How does a small protein grip a surface that is part grease and part charge? This site on adenylate kinase from the Parcubacteria group mixes leucines, valines and exposed glycine backbone with arginines and acidic side chains. A binder has to cover the nonpolar patches without leaving the charges around them stranded.

The target sequence: MRNFIIFGPPGAGKGTQAQKIANEFNLHHLSTGALLREEISRQTEIGQKVQKIMDQGGLVDDSIVNAIVKDKITQNSQGDGFIFDGYPRTMAQAKNLDALLTAKALPLVLNLEVEEKELMERLKLRGQESGRSDDNEKTVKNRLRLYSEQTRPLLDFYARQKRLISVNGQGTIEEVFQLLRNQIK

The starting design, a 67-residue minibinder: QALTEAEADAKVDEIMSILEEAKETGSEEEFRRTLAEVMKIARRELNPDRQDRIYDFIFEIQAELAQ

The two are predicted to dock like this:
Amino acid sequence: MRNFIIFGPPGAGKGTQAQKIANEFNLHHLSTGALLREEISRQTEIGQKVQKIMDQGGLVDDSIVNAIVKDKITQNSQGDGFIFDGYPRTMAQAKNLDALLTAKALPLVLNLEVEEKELMERLKLRGQESGRSDDNEKTVKNRLRLYSEQTRPLLDFYARQKRLISVNGQGTIEEVFQLLRNQIK
Amino acid sequence: QALTEAEADAKVDEIMSILEEAKETGSEEEFRRTLAEVMKIARRELNPDRQDRIYDFIFEIQAELAQ
Repeated sequence: MRNFIIFGPPGAGKGTQAQKIANEFNLHHLSTGALLREEISRQTEIGQKVQKIMDQGGLVDDSIVNAIVKDKITQNSQGDGFIFDGYPRTMAQAKNLDALLTAKALPLVLNLEVEEKELMERLKLRGQESGRSDDNEKTVKNRLRLYSEQTRPLLDFYARQKRLISVNGQGTIEEVFQLLRNQIK
Repeated sequence: QALTEAEADAKVDEIMSILEEAKETGSEEEFRRTLAEVMKIARRELNPDRQDRIYDFIFEIQAELAQ
């Protein structure tokens, strides 16, 4: 069993890369958004609880997210592994994931690096095409700042354990995939 | 009737912008109402892939608020 976590800022193509890695190495692509939607649609005990919380405008607690992730891991424990996309997002989640997995199955962390300037340019151009974007640059900067602040402690945690591999996330989808693939062998 | 791909992407961007503004400038109660409303819209109007992106964005906001 080989497990991976993928990180990347907004606009980096993280989900596309996660799916390509999952296909290449026969992994389950664990997207937390998809997991939450599936629990709700299946009307599981957790799905019903989450739907009630969200109907009241609440946010889903870490304990619920961790339970969904645990259930998915348990259901697929006989497979070749997982690539985690969008989880963990907090230190508590990171520690929970490690506790669910054995020492030989702890995920290798893949980090897509894209320069802020390039992300700003990509996202600014999208805003201009869709209409007026007077606040677009401020919004994009805030999203990039929040991503960086949220992710830094997690990247430090994994780096100290020698589990972090960063690659240049600038380039074509195929170029970036080849960089990731070369690190995973 | 399903939205075109472009209309669906624009709806996702609109929902994310609404949530982000409510988080930054609204009261906690206003944010909660906004979240509930946009989730109704997302479930009604978006295909599964677009809904997944909205859920991921909500998790991103939640992780930020937990810091």

The binder has three helices and at first makes most of its contacts through the third, with help from the second. Each step makes one mutation in the binder and compares it with the reference, the best design so far. All structures and changes in binding described here come from computation, not from measurement.

## Step 1: Ala2 to Asn

Problem: The binder's Ala2 sits in a loop with no lasting target contact. What does changing it to Asn do?

Solution: Predicted affinity is about the same. Asn2 finds no partner either, and the starting design remains the reference.

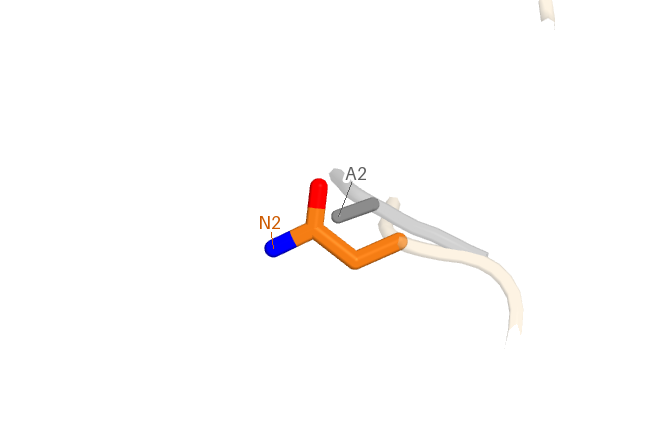
Ala2 to Asn, with the old side chain gray and the new one orange; target residues, blue in these close-ups, are too distant to appear. Dashes in these pictures mark polar contacts in a single prediction; some don't hold up in repeat predictions, and the text doesn't count them.

## Step 2: Glu64 to Tyr

Problem: Glu64, on helix 3, rests against the target's Leu146. How does an aromatic Tyr compare?

Solution: The predicted effect is neutral, so Glu stays. Tyr64 leans on the same leucine and gains no other partner.

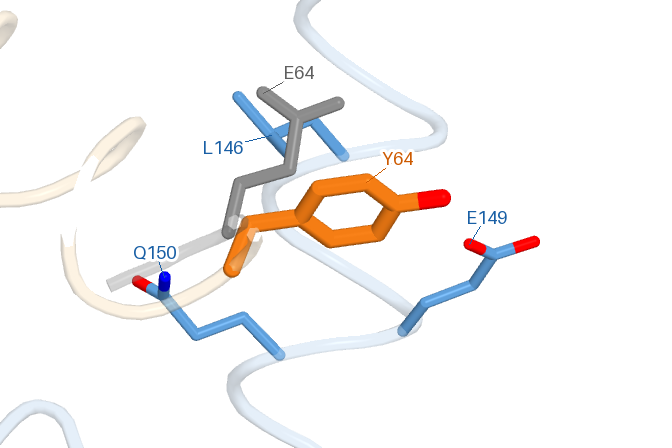
Glu64 to Tyr, with target Leu146, Glu149 and Gln150.

## Step 3: Asp56 to Gln

Problem: Asp56, on helix 3, hydrogen-bonds to the target's Thr32 and the Gly33 backbone, and has a backbone hydrogen bond with target Arg89. What happens with Gln?

Solution: The design is less likely to bind, by the model, and Asp is retained. The variant has no reliably predicted binding position, so its contacts are unknown. Possibly this polar pocket needs Asp's short reach, its negative charge, or both.

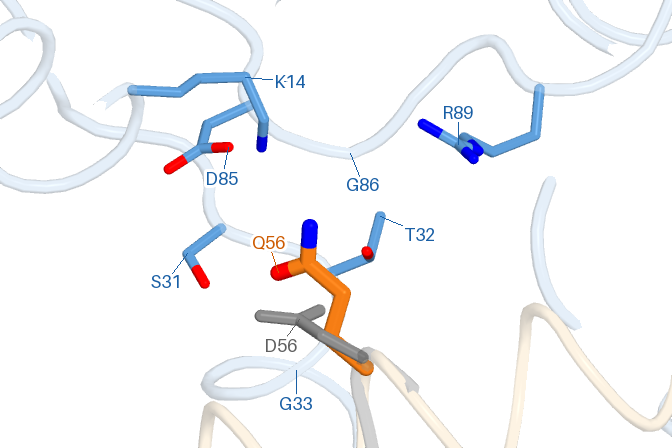
Asp56 to Gln, with target residues including Thr32, Gly33 and Arg89.

## Step 4: Ala36 to Ile

Problem: Ala36, on helix 2, only grazes the target's Met54, Asp55 and Gly57. What comes of a bulkier Ile?

Solution: Predicted binding hardly moves, and Ala stays. Ile36 settles against target Asp55, Gln56 and Gly57, a polar edge that probably offers little reward for extra hydrocarbon.

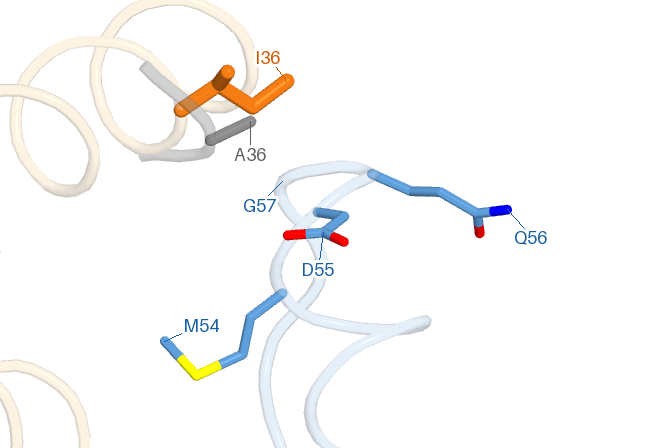
Ala36 to Ile, with target Met54, Asp55, Gln56 and Gly57.

## Step 5: Met39 to Ser

Problem: Met39, on helix 2, lies against the target's Met54. How does a small, polar Ser fare there?

Solution: Predicted affinity increases greatly, making this the new reference. Ser39 still touches Met54, and its helix gains contacts: binder Leu35 with target Leu59, Lys40 with Asp55, and Arg43 with Gln51. Binder Asp13 loses its salt bridge to target Arg126, and binder Ala63 leaves target Gln150. The likely explanation is that the long methionine kept helix 2 from seating closely.

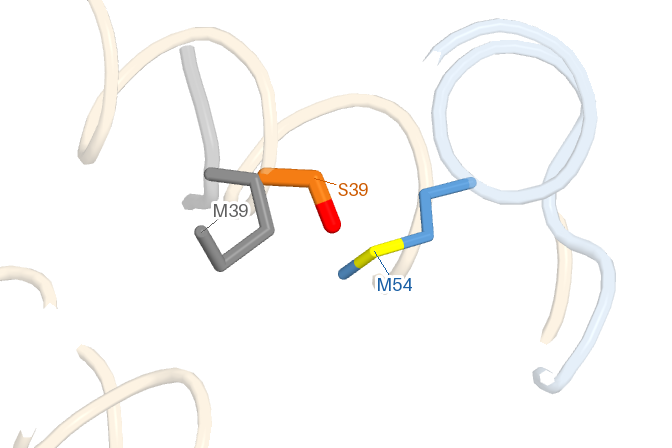
Met39 to Ser, with target Met54.

## Step 6: Asp52 to Leu

Problem: Asp52, on helix 3, nestles against the target's Gly33, Ala34 and Arg37, forming a salt bridge with the arginine. What if it becomes Leu?

Solution: Predicted binding is far weaker, and the mutation is dropped. Leu52 still touches Gly33 and Ala34 but loses Arg37. Hydrogen bonds from binder Pro48 to target Arg37 and from binder Asp56 to target Thr32 also disappear. Leu is similar in shape to Asp, which suggests that the charge anchors this region.

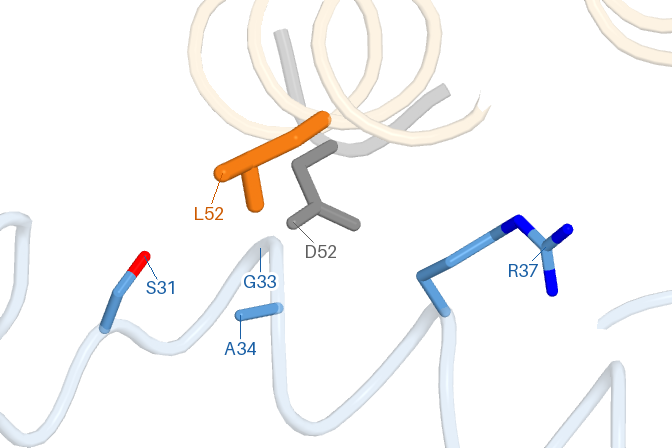
Asp52 to Leu, with target Ser31, Gly33, Ala34 and Arg37.

## Step 7: Phe59 to Met

Problem: Phe59, on helix 3, sits among the target's Thr32, Leu36, Val60, Val65 and Arg89. How does Met compare?

Solution: The mutation is predicted to boost binding and joins the reference. Met59 keeps Thr32, Leu36 and Val60 but gives up Val65 and Arg89. Binder Leu35 also parts from target Leu59, and binder Asp56 loses its hydrogen bond to Thr32. These losses cannot explain the gain; perhaps a flexible chain fits the hollow more comfortably than a rigid ring.

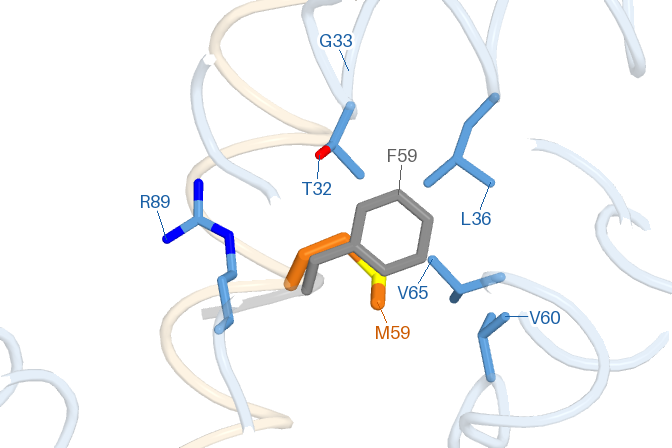
Phe59 to Met, with target residues including Thr32, Leu36, Val60, Val65 and Arg89.

## Step 8: Glu14 to Arg

Problem: Glu14, on helix 1, has no persistent target contact. Does reversing its charge with Arg matter?

Solution: The model sees no real difference, so Glu stays. Arg14 comes near the target's Arg132, but the like charges are probably exposed enough for water to screen them.

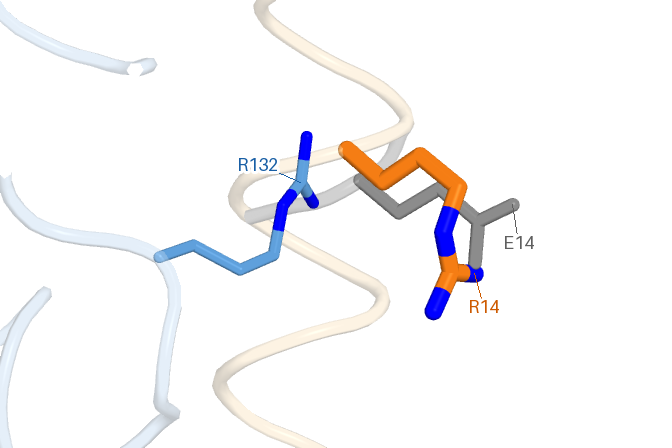
Glu14 to Arg, with target Arg132.

## Step 9: Ala63 to Pro

Problem: Ala63, late in helix 3, touches the target's Arg89. What does Pro do here?

Solution: Predicted affinity holds level, and the reference is unchanged. Pro63 meets target Leu59 instead, and the pose shifts. Binder Glu20 forms a salt bridge with target Arg143, while binder Glu24 and Asp56 hydrogen-bond to target Asn142 and the Thr32 backbone, respectively. Proline's usual cost to a helix may offset these gains.

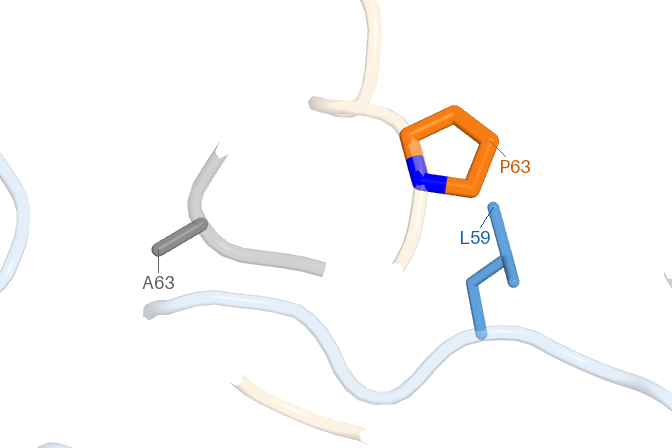
Ala63 to Pro, with target Leu59 and the old binder overlaid on the new pose.

## Step 10: Glu20 to Leu

Problem: Glu20, on helix 1, just brushes the target's Thr139. What follows from making it Leu?

Solution: The predicted effect is positive, and Leu20 is carried forward. It lies against target Asn142 and Arg143, plausibly using the nonpolar stretches of their side chains as a seat for helix 1. Binder Ser39 gains a hydrogen bond to target Asp55, as does binder Gln62 to the Gly58 backbone. These changes apparently outweigh losing binder Asp56's hydrogen bond to Gly33 and binder Glu60's salt bridge to Arg143.

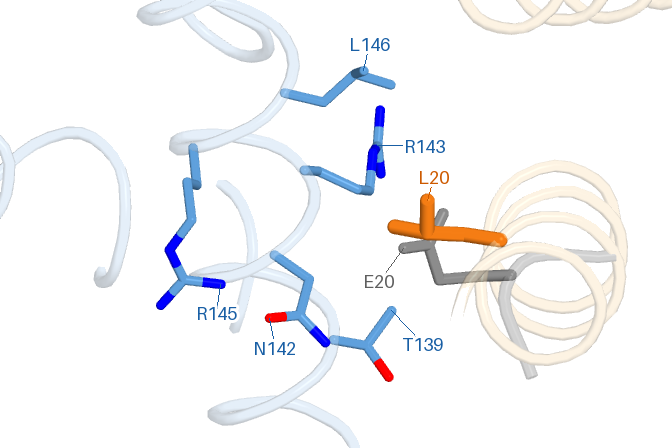
Glu20 to Leu, with target residues including Thr139, Asn142 and Arg143.

## Step 11: Ala36 to Asp

Problem: The binder's Ala36 now rests on the target's Asp55 and Gln56. How is Asp received at this position?

Solution: Predicted affinity decreases sharply, so Ala remains. Asp36 presses its negative charge close to target Asp55, and binder Ser39 loses its hydrogen bond to that residue. Since the larger Ile was tolerated earlier, repulsion is a likelier cause than size.

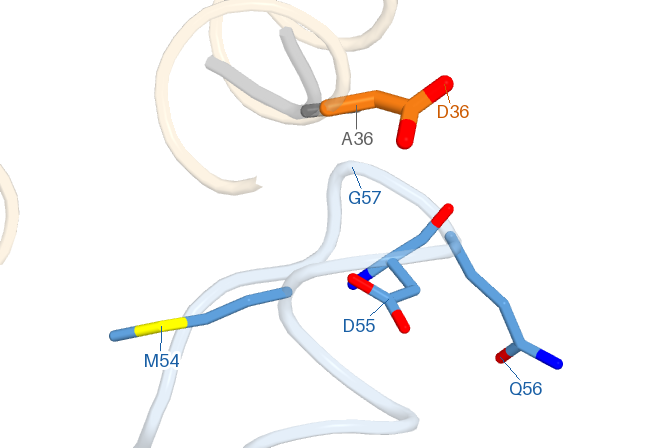
Ala36 to Asp, with target Met54, Asp55, Gln56 and Gly57.

## Step 12: Arg32 to Lys

Problem: Arg32, on helix 2, covers Gly57 in a target loop. Does Lys behave differently?

Solution: Predicted binding is essentially unchanged, and Arg stays. Lys32 covers the same glycine, so either long side chain seems to serve.

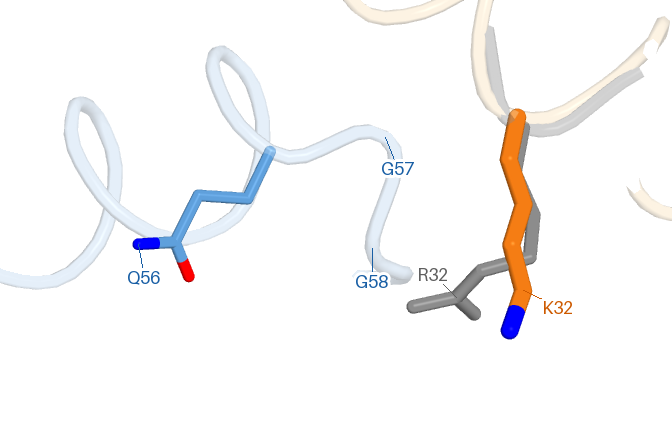
Arg32 to Lys, with target Gln56, Gly57 and Gly58.

## Step 13: Glu64 to Ala

Problem: The binder's Glu64 touches the target's Leu146 and now sits near the like-charged Glu149. What does trimming it to Ala do?

Solution: The design is about as likely to bind, by the model, and Glu is kept. Ala64 retains the leucine contact without the charge. With Tyr also neutral, this position appears undemanding.

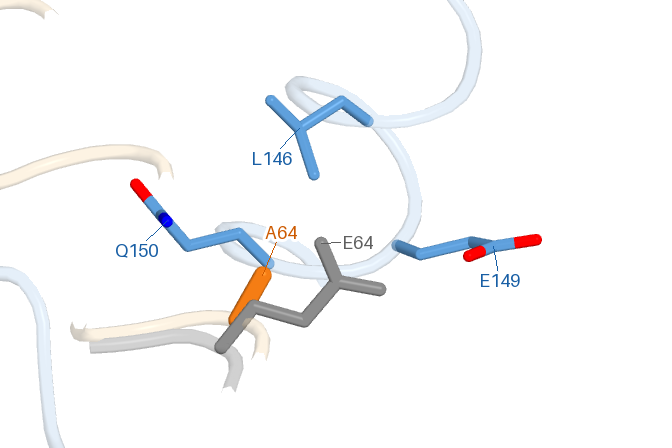
Glu64 to Ala, with target Leu146, Glu149 and Gln150.

## Step 14: Ala6 to His

Problem: Ala6, on helix 1, scarcely reaches the target's Glu129. What changes with His?

Solution: Predicted affinity stays about where it was, and so does the reference. His6 only skims target Arg126, exchanging one marginal contact for another.

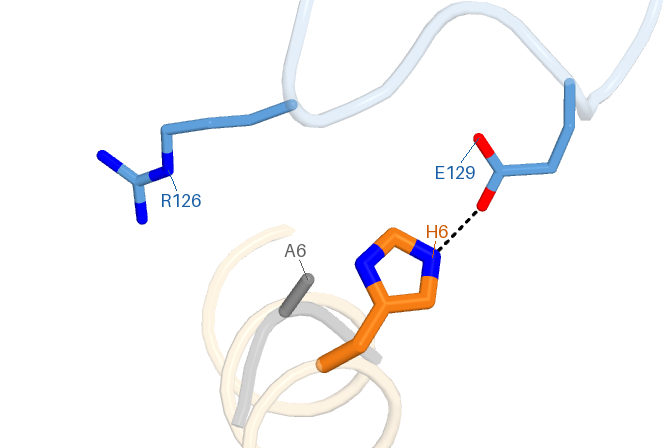
Ala6 to His, with target Arg126 and Glu129.

## Step 15: Glu14 to Arg

Problem: The binder's Glu14 still lacks a stable target partner. How does Arg fare now that Leu20 is on the same helix?

Solution: The predicted effect is again negligible, and Glu stays. Arg14 makes only glancing contact with target Arg132.

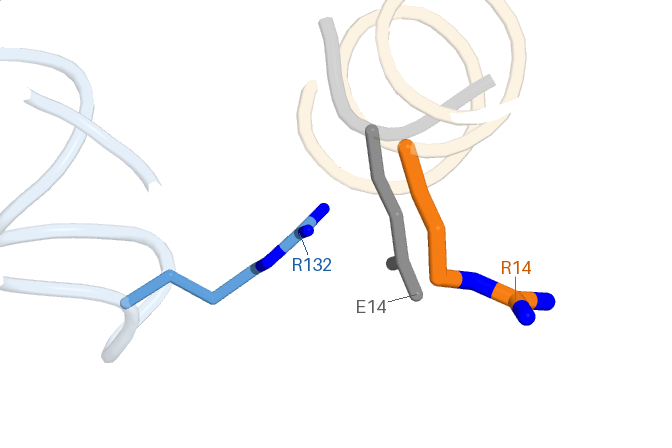
Glu14 to Arg in the Leu20 design, with target Arg132.

## Step 16: Asp13 to Glu

Problem: In the current reference, Asp13 on helix 1 forms salt bridges with the target's Arg126 and Arg143. Does the longer Glu make a difference?

Solution: Predicted binding is much the same, so Asp is retained. Glu13 keeps the same bridges, presumably because the flexible arginines adjust to its reach.

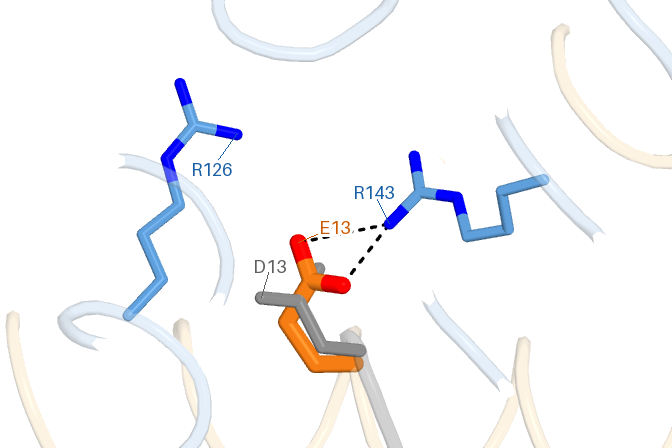
Asp13 to Glu, with target Arg126 and Arg143.

## Step 17: Lys40 to Arg

Problem: Lys40, on helix 2, lies along the target's Asp55. What is the effect of Arg?

Solution: No clear change in affinity is predicted, and Lys stays. Arg40 hydrogen-bonds to the backbone of Asp55, a bond that may be worth little more than one to water.

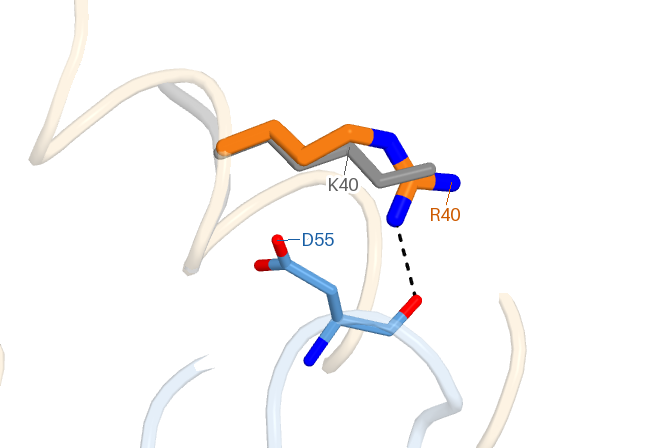
Lys40 to Arg, with target Asp55.

## Step 18: Ala66 to Lys

Problem: Ala66, near the end of helix 3, makes no sustained target contact. What happens when it becomes Lys?

Solution: The predicted effect is neutral, and Ala is kept. Lys66 hydrogen-bonds to the backbone of target Val60, but tethering such a mobile side chain may cost as much as it returns.

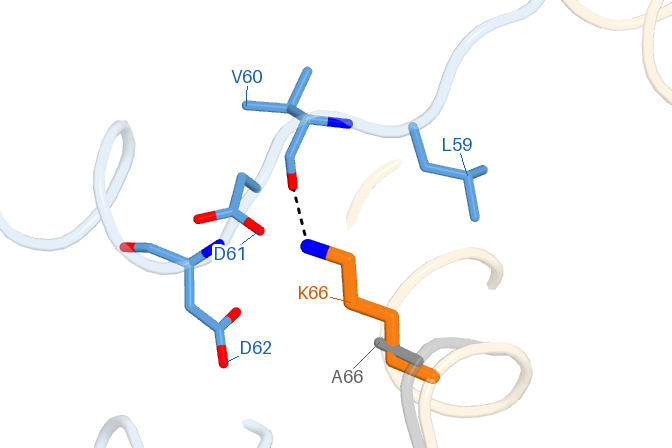
Ala66 to Lys, with target Leu59, Val60, Asp61 and Asp62.

## What this target wants

The best design is the one from step 10, carrying Met39 to Ser, Phe59 to Met and Glu20 to Leu. Its interface is confidently modelled, and its predicted binding is far stronger than that of the starting design.

The final sequence: QALTEAEADAKVDEIMSILLEAKETGSEEEFRRTLAEVSKIARRELNPDRQDRIYDFIMEIQAELAQ

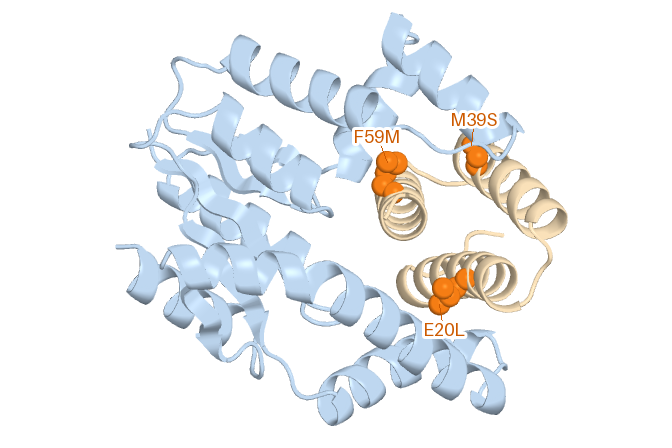
The final complex, with the target pale blue, the binder pale orange and the mutated side chains as orange spheres.

On the binder's helix 3, the predictions favor short acidic side chains: Asp52 for target Arg37 and Asp56 for the pocket beside target Arg89. They prefer flexible Met to Phe at position 59, against target Thr32, Leu36 and Val60. Binder Tyr55 and Ile58 cover target Met54, though neither was varied.

On helix 2, they favor a small Ser at position 39, touching target Met54 and hydrogen-bonding to Asp55, with an uncharged neighbor at 36. On helix 1, they favor Leu20 against target Asn142 and Arg143, while either Asp or Glu at 13 pairs with target Arg126 and Arg143.

The changes to avoid, by the model, are removing the acids at binder positions 52 and 56, putting Met's bulk back at 39, and placing a negative charge at 36 beside target Asp55. Extra contacts at the rim bring little predicted benefit compared with a close fit and matched charges at the center.